# Editing a minibinder against the immunity protein Imm1

The target is Imm1, the immunity protein of a predicted polymorphic toxin system from Pseudonocardiaceae.

Target sequence: MGSLNAYYARDHAAEPVTLSTSADVAAFVERLRARSLETGPLLAQVYLTDDVHAQELSAGVDGDRGVLRYAGREWFEGVYSLGDEAGSDEALVYYYMDNDTEFPPNSQVSVDVVRRAVEEYLRTNGERPTGVRWQADR

Starting binder: GIEIGPDLSLDEAKEVLEKEYGFEVLLATEFKVGDDKVNIFVVKNKKTNALLIIIFRMSDDSVSVLERYLPPNLTDKEKKEFFEEFKEKLQ

Modelled complex:
């Protein structure tokens, strides 16, 4: 089982959050959740420690909800989480280090889905989480 | 999101990214795919230090924009490797 480097705040550029266990993932997602109550929607980018070229899992958290994106080496044709309902036609916006990042209106899932997705991504050493319904973007 | 006009040169697009969006352009190139012009930039957001690759695909009267984050602590060699990989995959 490998490890992950996660980035969501400016100082993580020098020292990422390293995730090695399910407990690390749970703490990481809870930290995002707690911070999002103060700042609004936050987005983290999560990479394999051993192979930064392989794939990227984007994990966003906004209170009890969140979003996911999985992008393999292709980078252009990543897939997004598919939620049950959209409240509007407007894109959801999550912030990675204050960079606004758009997600499809119907991409929102529970924060528990986000946590389980990151746990599976860790356990499988970077495979696309299977506990998530996925959609291609427009 | 990032918006540009369909007729910009590489230097003009670079200037928009630097002056209007606050990016530092680290790598830039352009090439053609069929009738389309493609610009690829590796940029750093000067305020946040976030590292991105930005791709403009310009056809006759439209522009598509793709943005993807990169790990922020990549070396110069690794940034160039990502840049060349995307350049090859888009051709």
């Amino acid at each position: 089982m490998g490890s992950l480097n996660a980035y969501y705040a400016r100082d993580h550029a020098a020292e990422p959050v390293t995730l090695s266990t399910s407990a690390d993932v749970a703490a990481f997602v809870e930290r995002l959740r707690a911070r999002s109550l103060e700042t609004g929607p936050l987005l983290a980018q999560v990479y394999l420690t051993d192979d930064v070229h392989a794939q990227e899992l984007s994990a966003g958290v906004d209170g009890d909800r969140g979003v996911l994106r999985y992008a393999g080496r292709e980078w252009f044709e990543g897939v997004y989480s598919l939620g049950d309902e959209a409240g509007s036609d407007e894109a959801l916006v999550y912030y990675y280090m204050d960079n606004d990042t758009e997600f499809p209106p119907n991409s929102q899932v529970s924060v528990d889905v986000v946590r389980r997705a990151v746990e599976e991504y860790l356990r499988t050493n970077g495979e696309r989480p299977t506990g998530v319904r996925w959609q291609a973007d427009r | 999101g990032i918006e540009i006009g369909p007729d910009l040169s590489l230097d003009e697009a670079k200037e928009v990214l630097e002056k209007e969006y606050g990016f530092e352009v680290l790598l830039a190139t352009e090439f053609k795919v069929g009738d389309d012009k493609v610009n690829i930039f590796v940029v750093k957001n000067k305020k946040t230090n976030a590292l991105l690759i930005i791709i403009f695909r310009m056809s006759d009267d439209s522009v598509s924009v793709l943005e993807r984050y990169l790990p922020p602590n990549l070396t110069d060699k690794e940034k160039k490797e990502f840049f060349e990989e995307f350049k090859e995959k888009l051709q």

All structures and binding effects here are inferred by computation, not observed.

## T48->Y and L90->M

Binder loop residue T48 touches target M97 and hydrogen-bonds to N99, while helical L90 rests on target F76. Checked in silico, the pair looks like a wash, so the starting binder remains the parent sequence. Y48 trades the hydrogen bond for contact with D98, and M90 still covers F76, plausibly because methionine is similarly hydrophobic.

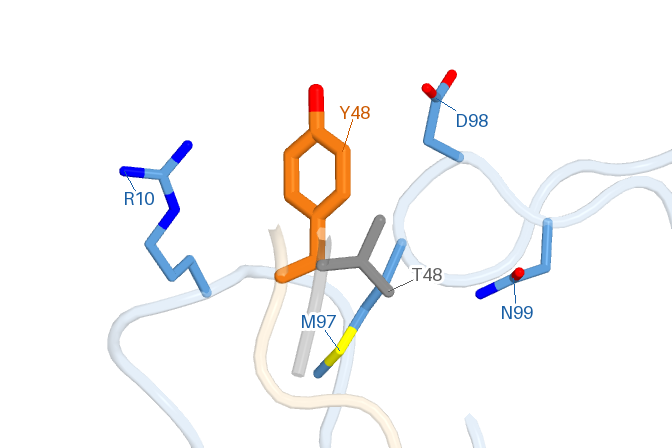
T48->Y near target M97, D98 and N99, with the old side chain gray, the new one orange and target residues blue. Dashes in these pictures mark polar contacts in a single prediction; the text follows the consensus of the predictions, so the two can differ.

## N49->Q and Y69->M

On the binder's strands, N49 grazes target R10, and Y69 lies against target Q45, Y96 and N99, hydrogen-bonding to T101. The predicted outcome is essentially no change, and the parent stays. Q49 reaches R10 and A13, while M69 keeps Q45 and Y96 but loses the T101 bond. Gain and loss may cancel.

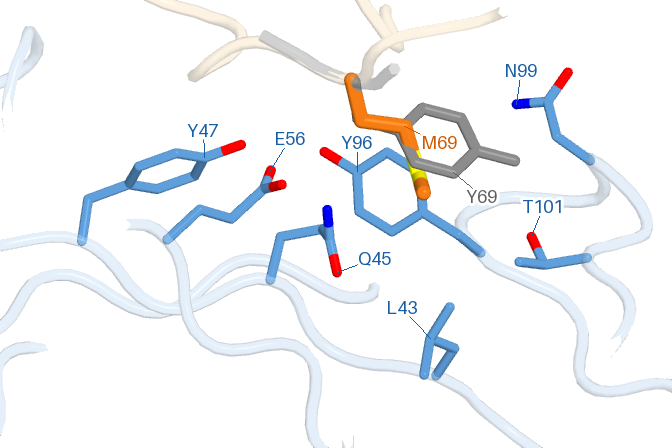
Y69->M among target Q45, Y47, Y96 and T101.

## P72->V

Binder P72 sits in a loop against target Y7 and A13. Once the edit is made, the modelled interaction is undermined, and the variant is dropped. Valine keeps both contacts and adds M97, so lost packing is no explanation. Proline's ring may be holding the loop in shape.

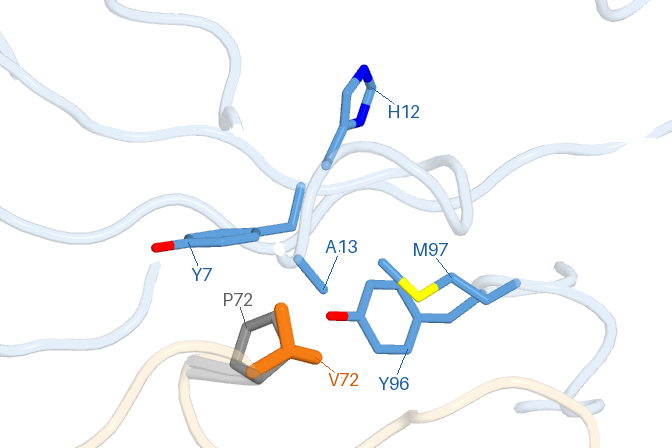
P72->V beside target Y7, A13 and M97.

## P71->L and N73->H

In the same loop, P71 meets target Y47 and V52, and N73 hydrogen-bonds to target Y7. These edits severely impair predicted binding and are discarded. The binder no longer docks reliably. Losing another rigid proline could be why, although histidine may share the blame.

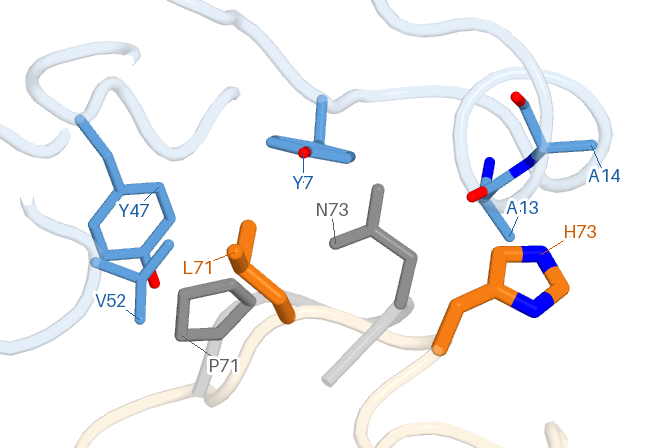
P71->L and N73->H near target Y7, A13, Y47 and V52.

## Y69->F and F82->E

Y69 gives its hydroxyl to target T101, and helical F82 nestles against target V52, H53 and W75. Set against the parent sequence, this variant is a weaker predicted binder and is not kept. F69 retains the ring contacts without the T101 bond. E82 hydrogen-bonds to H53 but leaves V52 and W75, probably a poor trade on a largely hydrophobic patch.

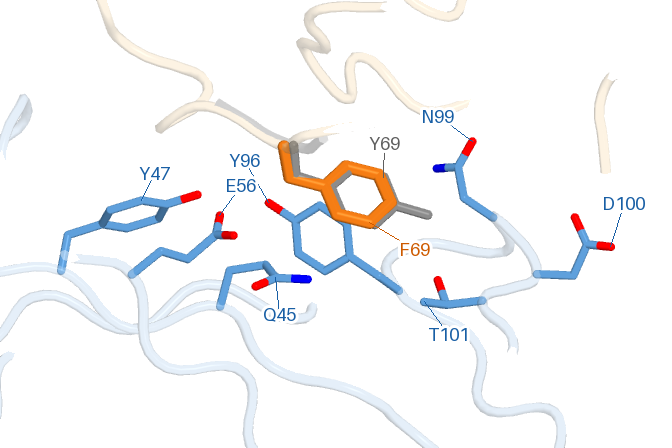
Y69->F among target Q45, Y47, Y96 and T101.

## Y69->R and F82->N

The same two aromatics, facing target Y96 and V52 respectively, now become polar. In silico this looks like a downgrade, so the parent stands. R69 keeps Q45 and T101 but loses Y96, and N82 swaps packing for hydrogen bonds to the target backbone at V52 and A54. Polar bonds apparently cannot replace the two rings.

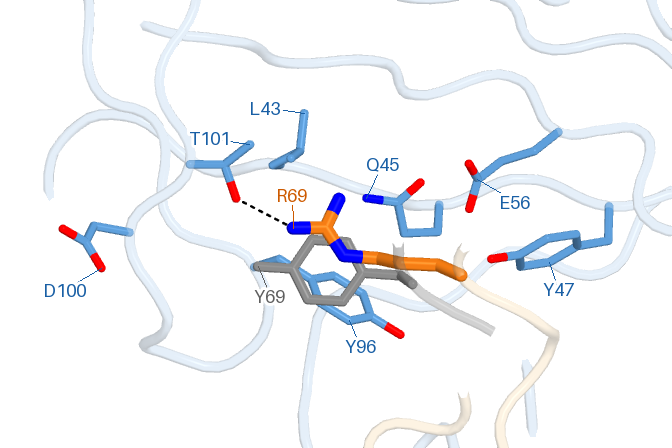
Y69->R among target Q45, Y96 and T101.

## N73->E

Binder N73, the hydrogen-bond partner of target Y7, changes alone. The computed outcome for target engagement is about even, and the edit is not adopted. Glutamate keeps that bond and also touches P16, suggesting room for a longer polar side chain.

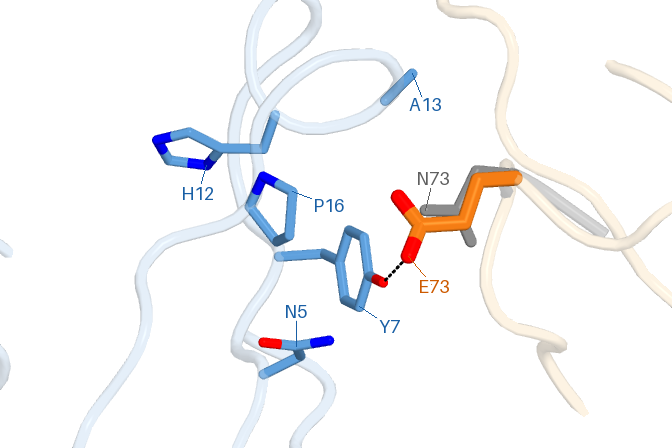
N73->E beside target Y7 and P16.

## P71->V and N73->M

P71, against target Y47 and V52, changes again together with N73, next to target Y7. With both edits made, the predicted interaction is badly undermined, and the parent is retained. No dependable binding mode emerges. Since position 73 tolerates glutamate, I suspect the missing proline, but it is never replaced alone.

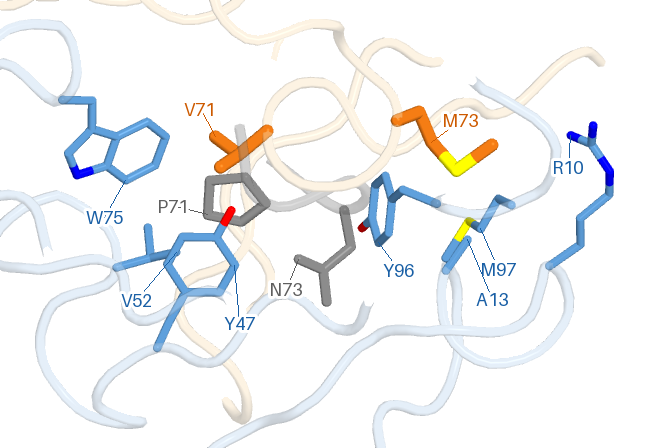
P71->V and N73->M near target A13, Y47 and V52.

## E3->K and N45->K

Binder E3, in the N-terminal loop, makes no lasting target contact, while strand residue N45 hydrogen-bonds to target N99. Introduced together, the lysines improve predicted binding, and this becomes the parent sequence. K3 stays clear of the target, and K45 only brushes D98 and N99. Binder T48 now bonds to the M97 backbone, but that also happens in neutral variants, so contacts explain little. Added positive charge may suit the acidic target stretch of D98, D100 and E102.

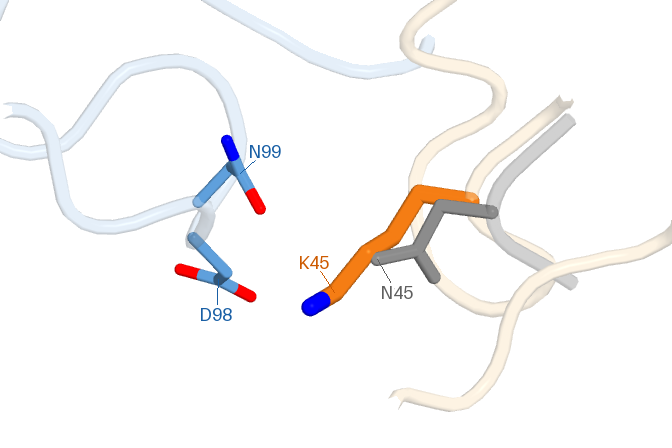
N45->K near target D98 and N99.

## K89->N

In the new parent, helical K89 touches target W75 and hydrogen-bonds to the backbone of target R73. The variant is a stronger predicted binder and is carried forward. N89 settles against F76, and binder E67 and R68 gain backbone-mediated hydrogen bonds to target R69 and F76, respectively. Removing a positive charge near R73 may allow this closer fit.

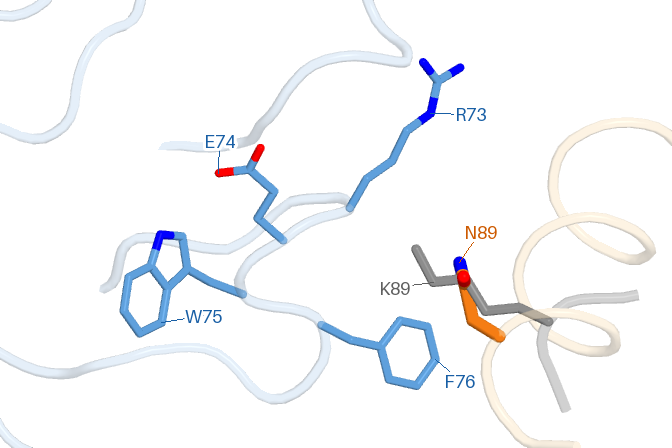
K89->N near target R73, W75 and F76.

## N73->D and L74->A

Both loop residues now make only glancing contact, N73 with target Y7 and A13, and L74 with target V52. The calculation shows a major downgrade, and neither edit is kept. D73 forms a salt bridge with R10, but A74 loses touch with the target, and binder T48, A50 and E67 shed contacts. Leucine may support the loop more than its slight contact suggests.

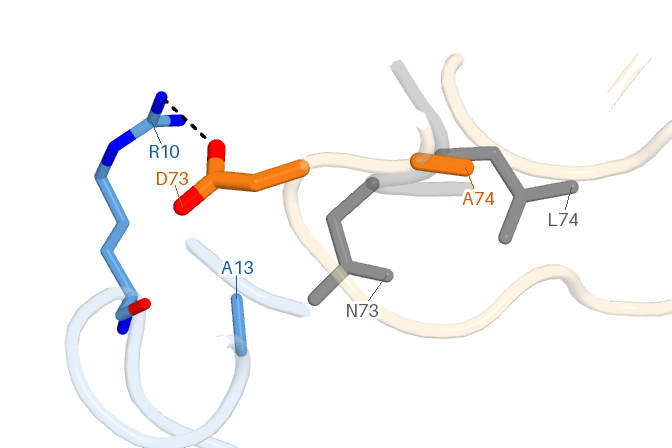
N73->D and L74->A near target R10 and A13, with the old binder overlaid on the new pose.

## T48->L and F82->L

T48 hydrogen-bonds to the target's M97 backbone and touches M97 and D98, while F82 covers target V52 and H53. The predicted outcome is a heavy loss, leaving the parent unchanged. L48 contacts only N99, and L82 only H53. Tyrosine was tolerated at 48 in an earlier parent, whereas every variant lacking F82 loses ground, so the missing ring is my likelier suspect.

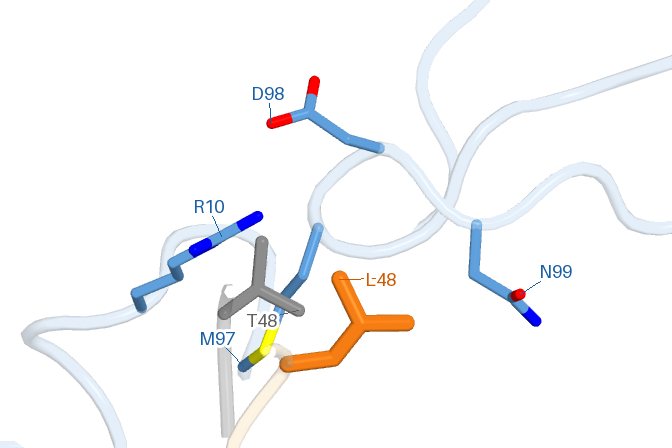
T48->L near target M97, D98 and N99.

## L70->D

Loop residue L70 hydrogen-bonds to target Y47 through its backbone. Once it becomes aspartate, the modelled interaction collapses, and the edit is rejected. The binder finds no convincing placement. Aspartate could make the same backbone bond, so the trouble is probably a charge where the loop needs hydrophobic support.

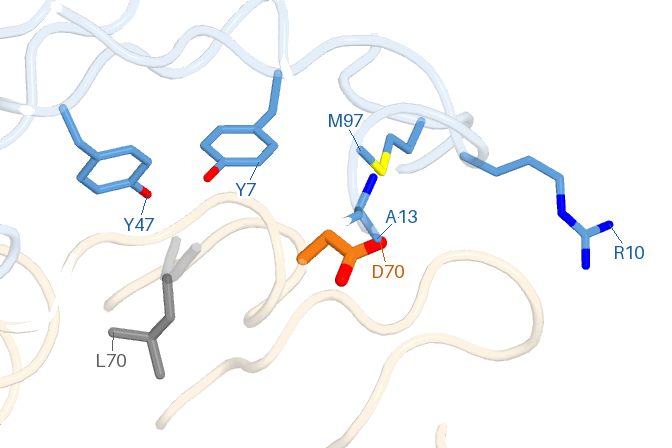
L70->D near target Y7, Y47 and M97, overlaid on the parent's pose.

## A50->S and N73->S

Strand residue A50 tucks against target Y96 and M97, and N73 skims target Y7 and A13. The serines impair predicted binding and are set aside. S50 bonds to N99 and S73 to Y7, but the contact between position 50 and Y96 disappears, as do hydrogen bonds from binder E67, R68 and Y69. The new bonds may pull that strand out of position.

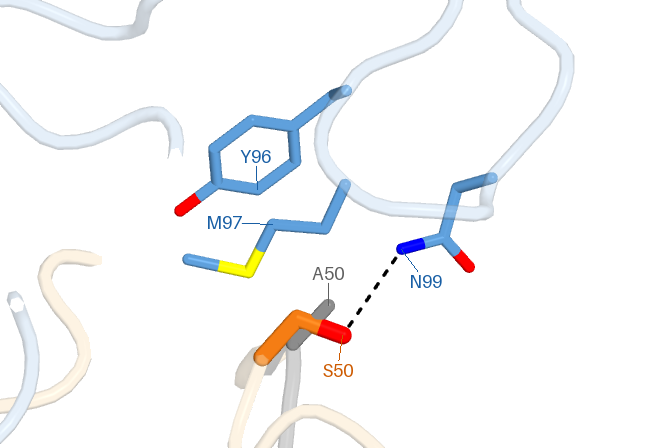
A50->S beside target Y96, M97 and N99.

## L74->A and L90->Y

L74 lies just within reach of target V52, and L90 leans on target F76. Against the parent sequence, this variant is a far weaker predicted binder and is abandoned. Its placement is too uncertain to read contacts from. Both variants containing L74->A fare badly, which implicates the alanine, though tyrosine might also crowd F76.

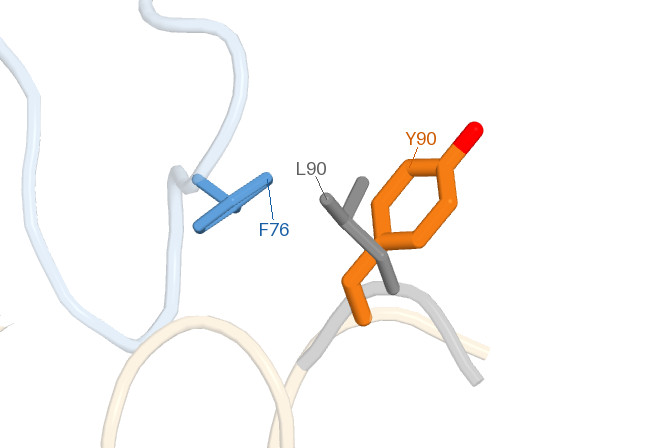
L90->Y beside target F76, overlaid on the parent's pose.

## S64->K and K79->I

Neither strand residue S64 nor helical K79 holds a persistent target contact. Checked in silico, the pair looks like an upgrade and is adopted. K64 forms a salt bridge with target E77, while I79 remains off the interface. The charge pairing is the natural explanation, but the edits are not tested separately.

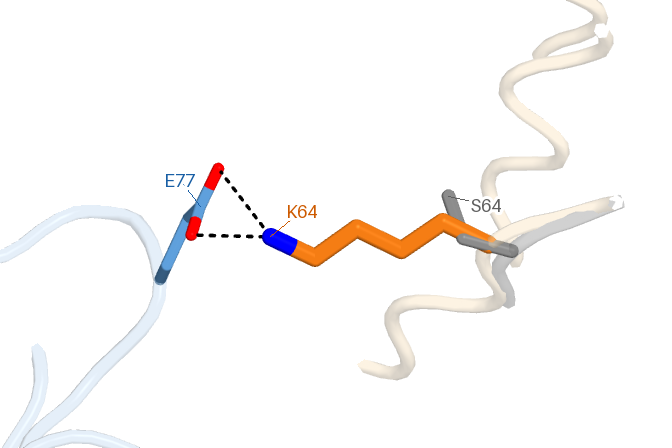
S64->K beside target E77.

## The resulting binder

The best design carries E3->K, N45->K, S64->K, K79->I and K89->N. It is predicted to bind far better than the start, with a confidently modelled interface.

Final sequence: GIKIGPDLSLDEAKEVLEKEYGFEVLLATEFKVGDDKVNIFVVKKKKTNALLIIIFRMSDDSVKVLERYLPPNLTDKEIKEFFEEFKENLQ

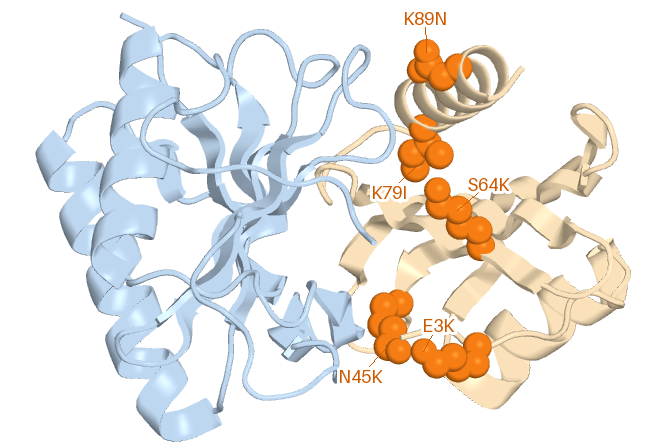
The final complex, with the target pale blue, the binder pale orange and changed side chains as orange spheres.

## What Imm1 wants from a binder

The predictions favor an intact L70, P71, P72 and L74 in the binder loop facing target Y7, A13, Y47 and V52, with some latitude for a polar residue at 73. They favor aromatic F82 against target V52 and H53, and Y69, or perhaps methionine, against target Q45 and Y96. Small A50 and hydrogen-bonding T48 suit target M97, while binder I55, L66, F86 and L90 give target F76 a hydrophobic surround.

At the edges, the models prefer lysines near the target's acidic residues, notably K64 opposite E77, and neutral asparagine over lysine at 89. They argue against replacing the prolines, charging position 70, shortening L74, or exchanging hydrophobic packing for new polar bonds. Only the lessons for 70, 72, 73 and 89 rest on single edits, and the others are less certain.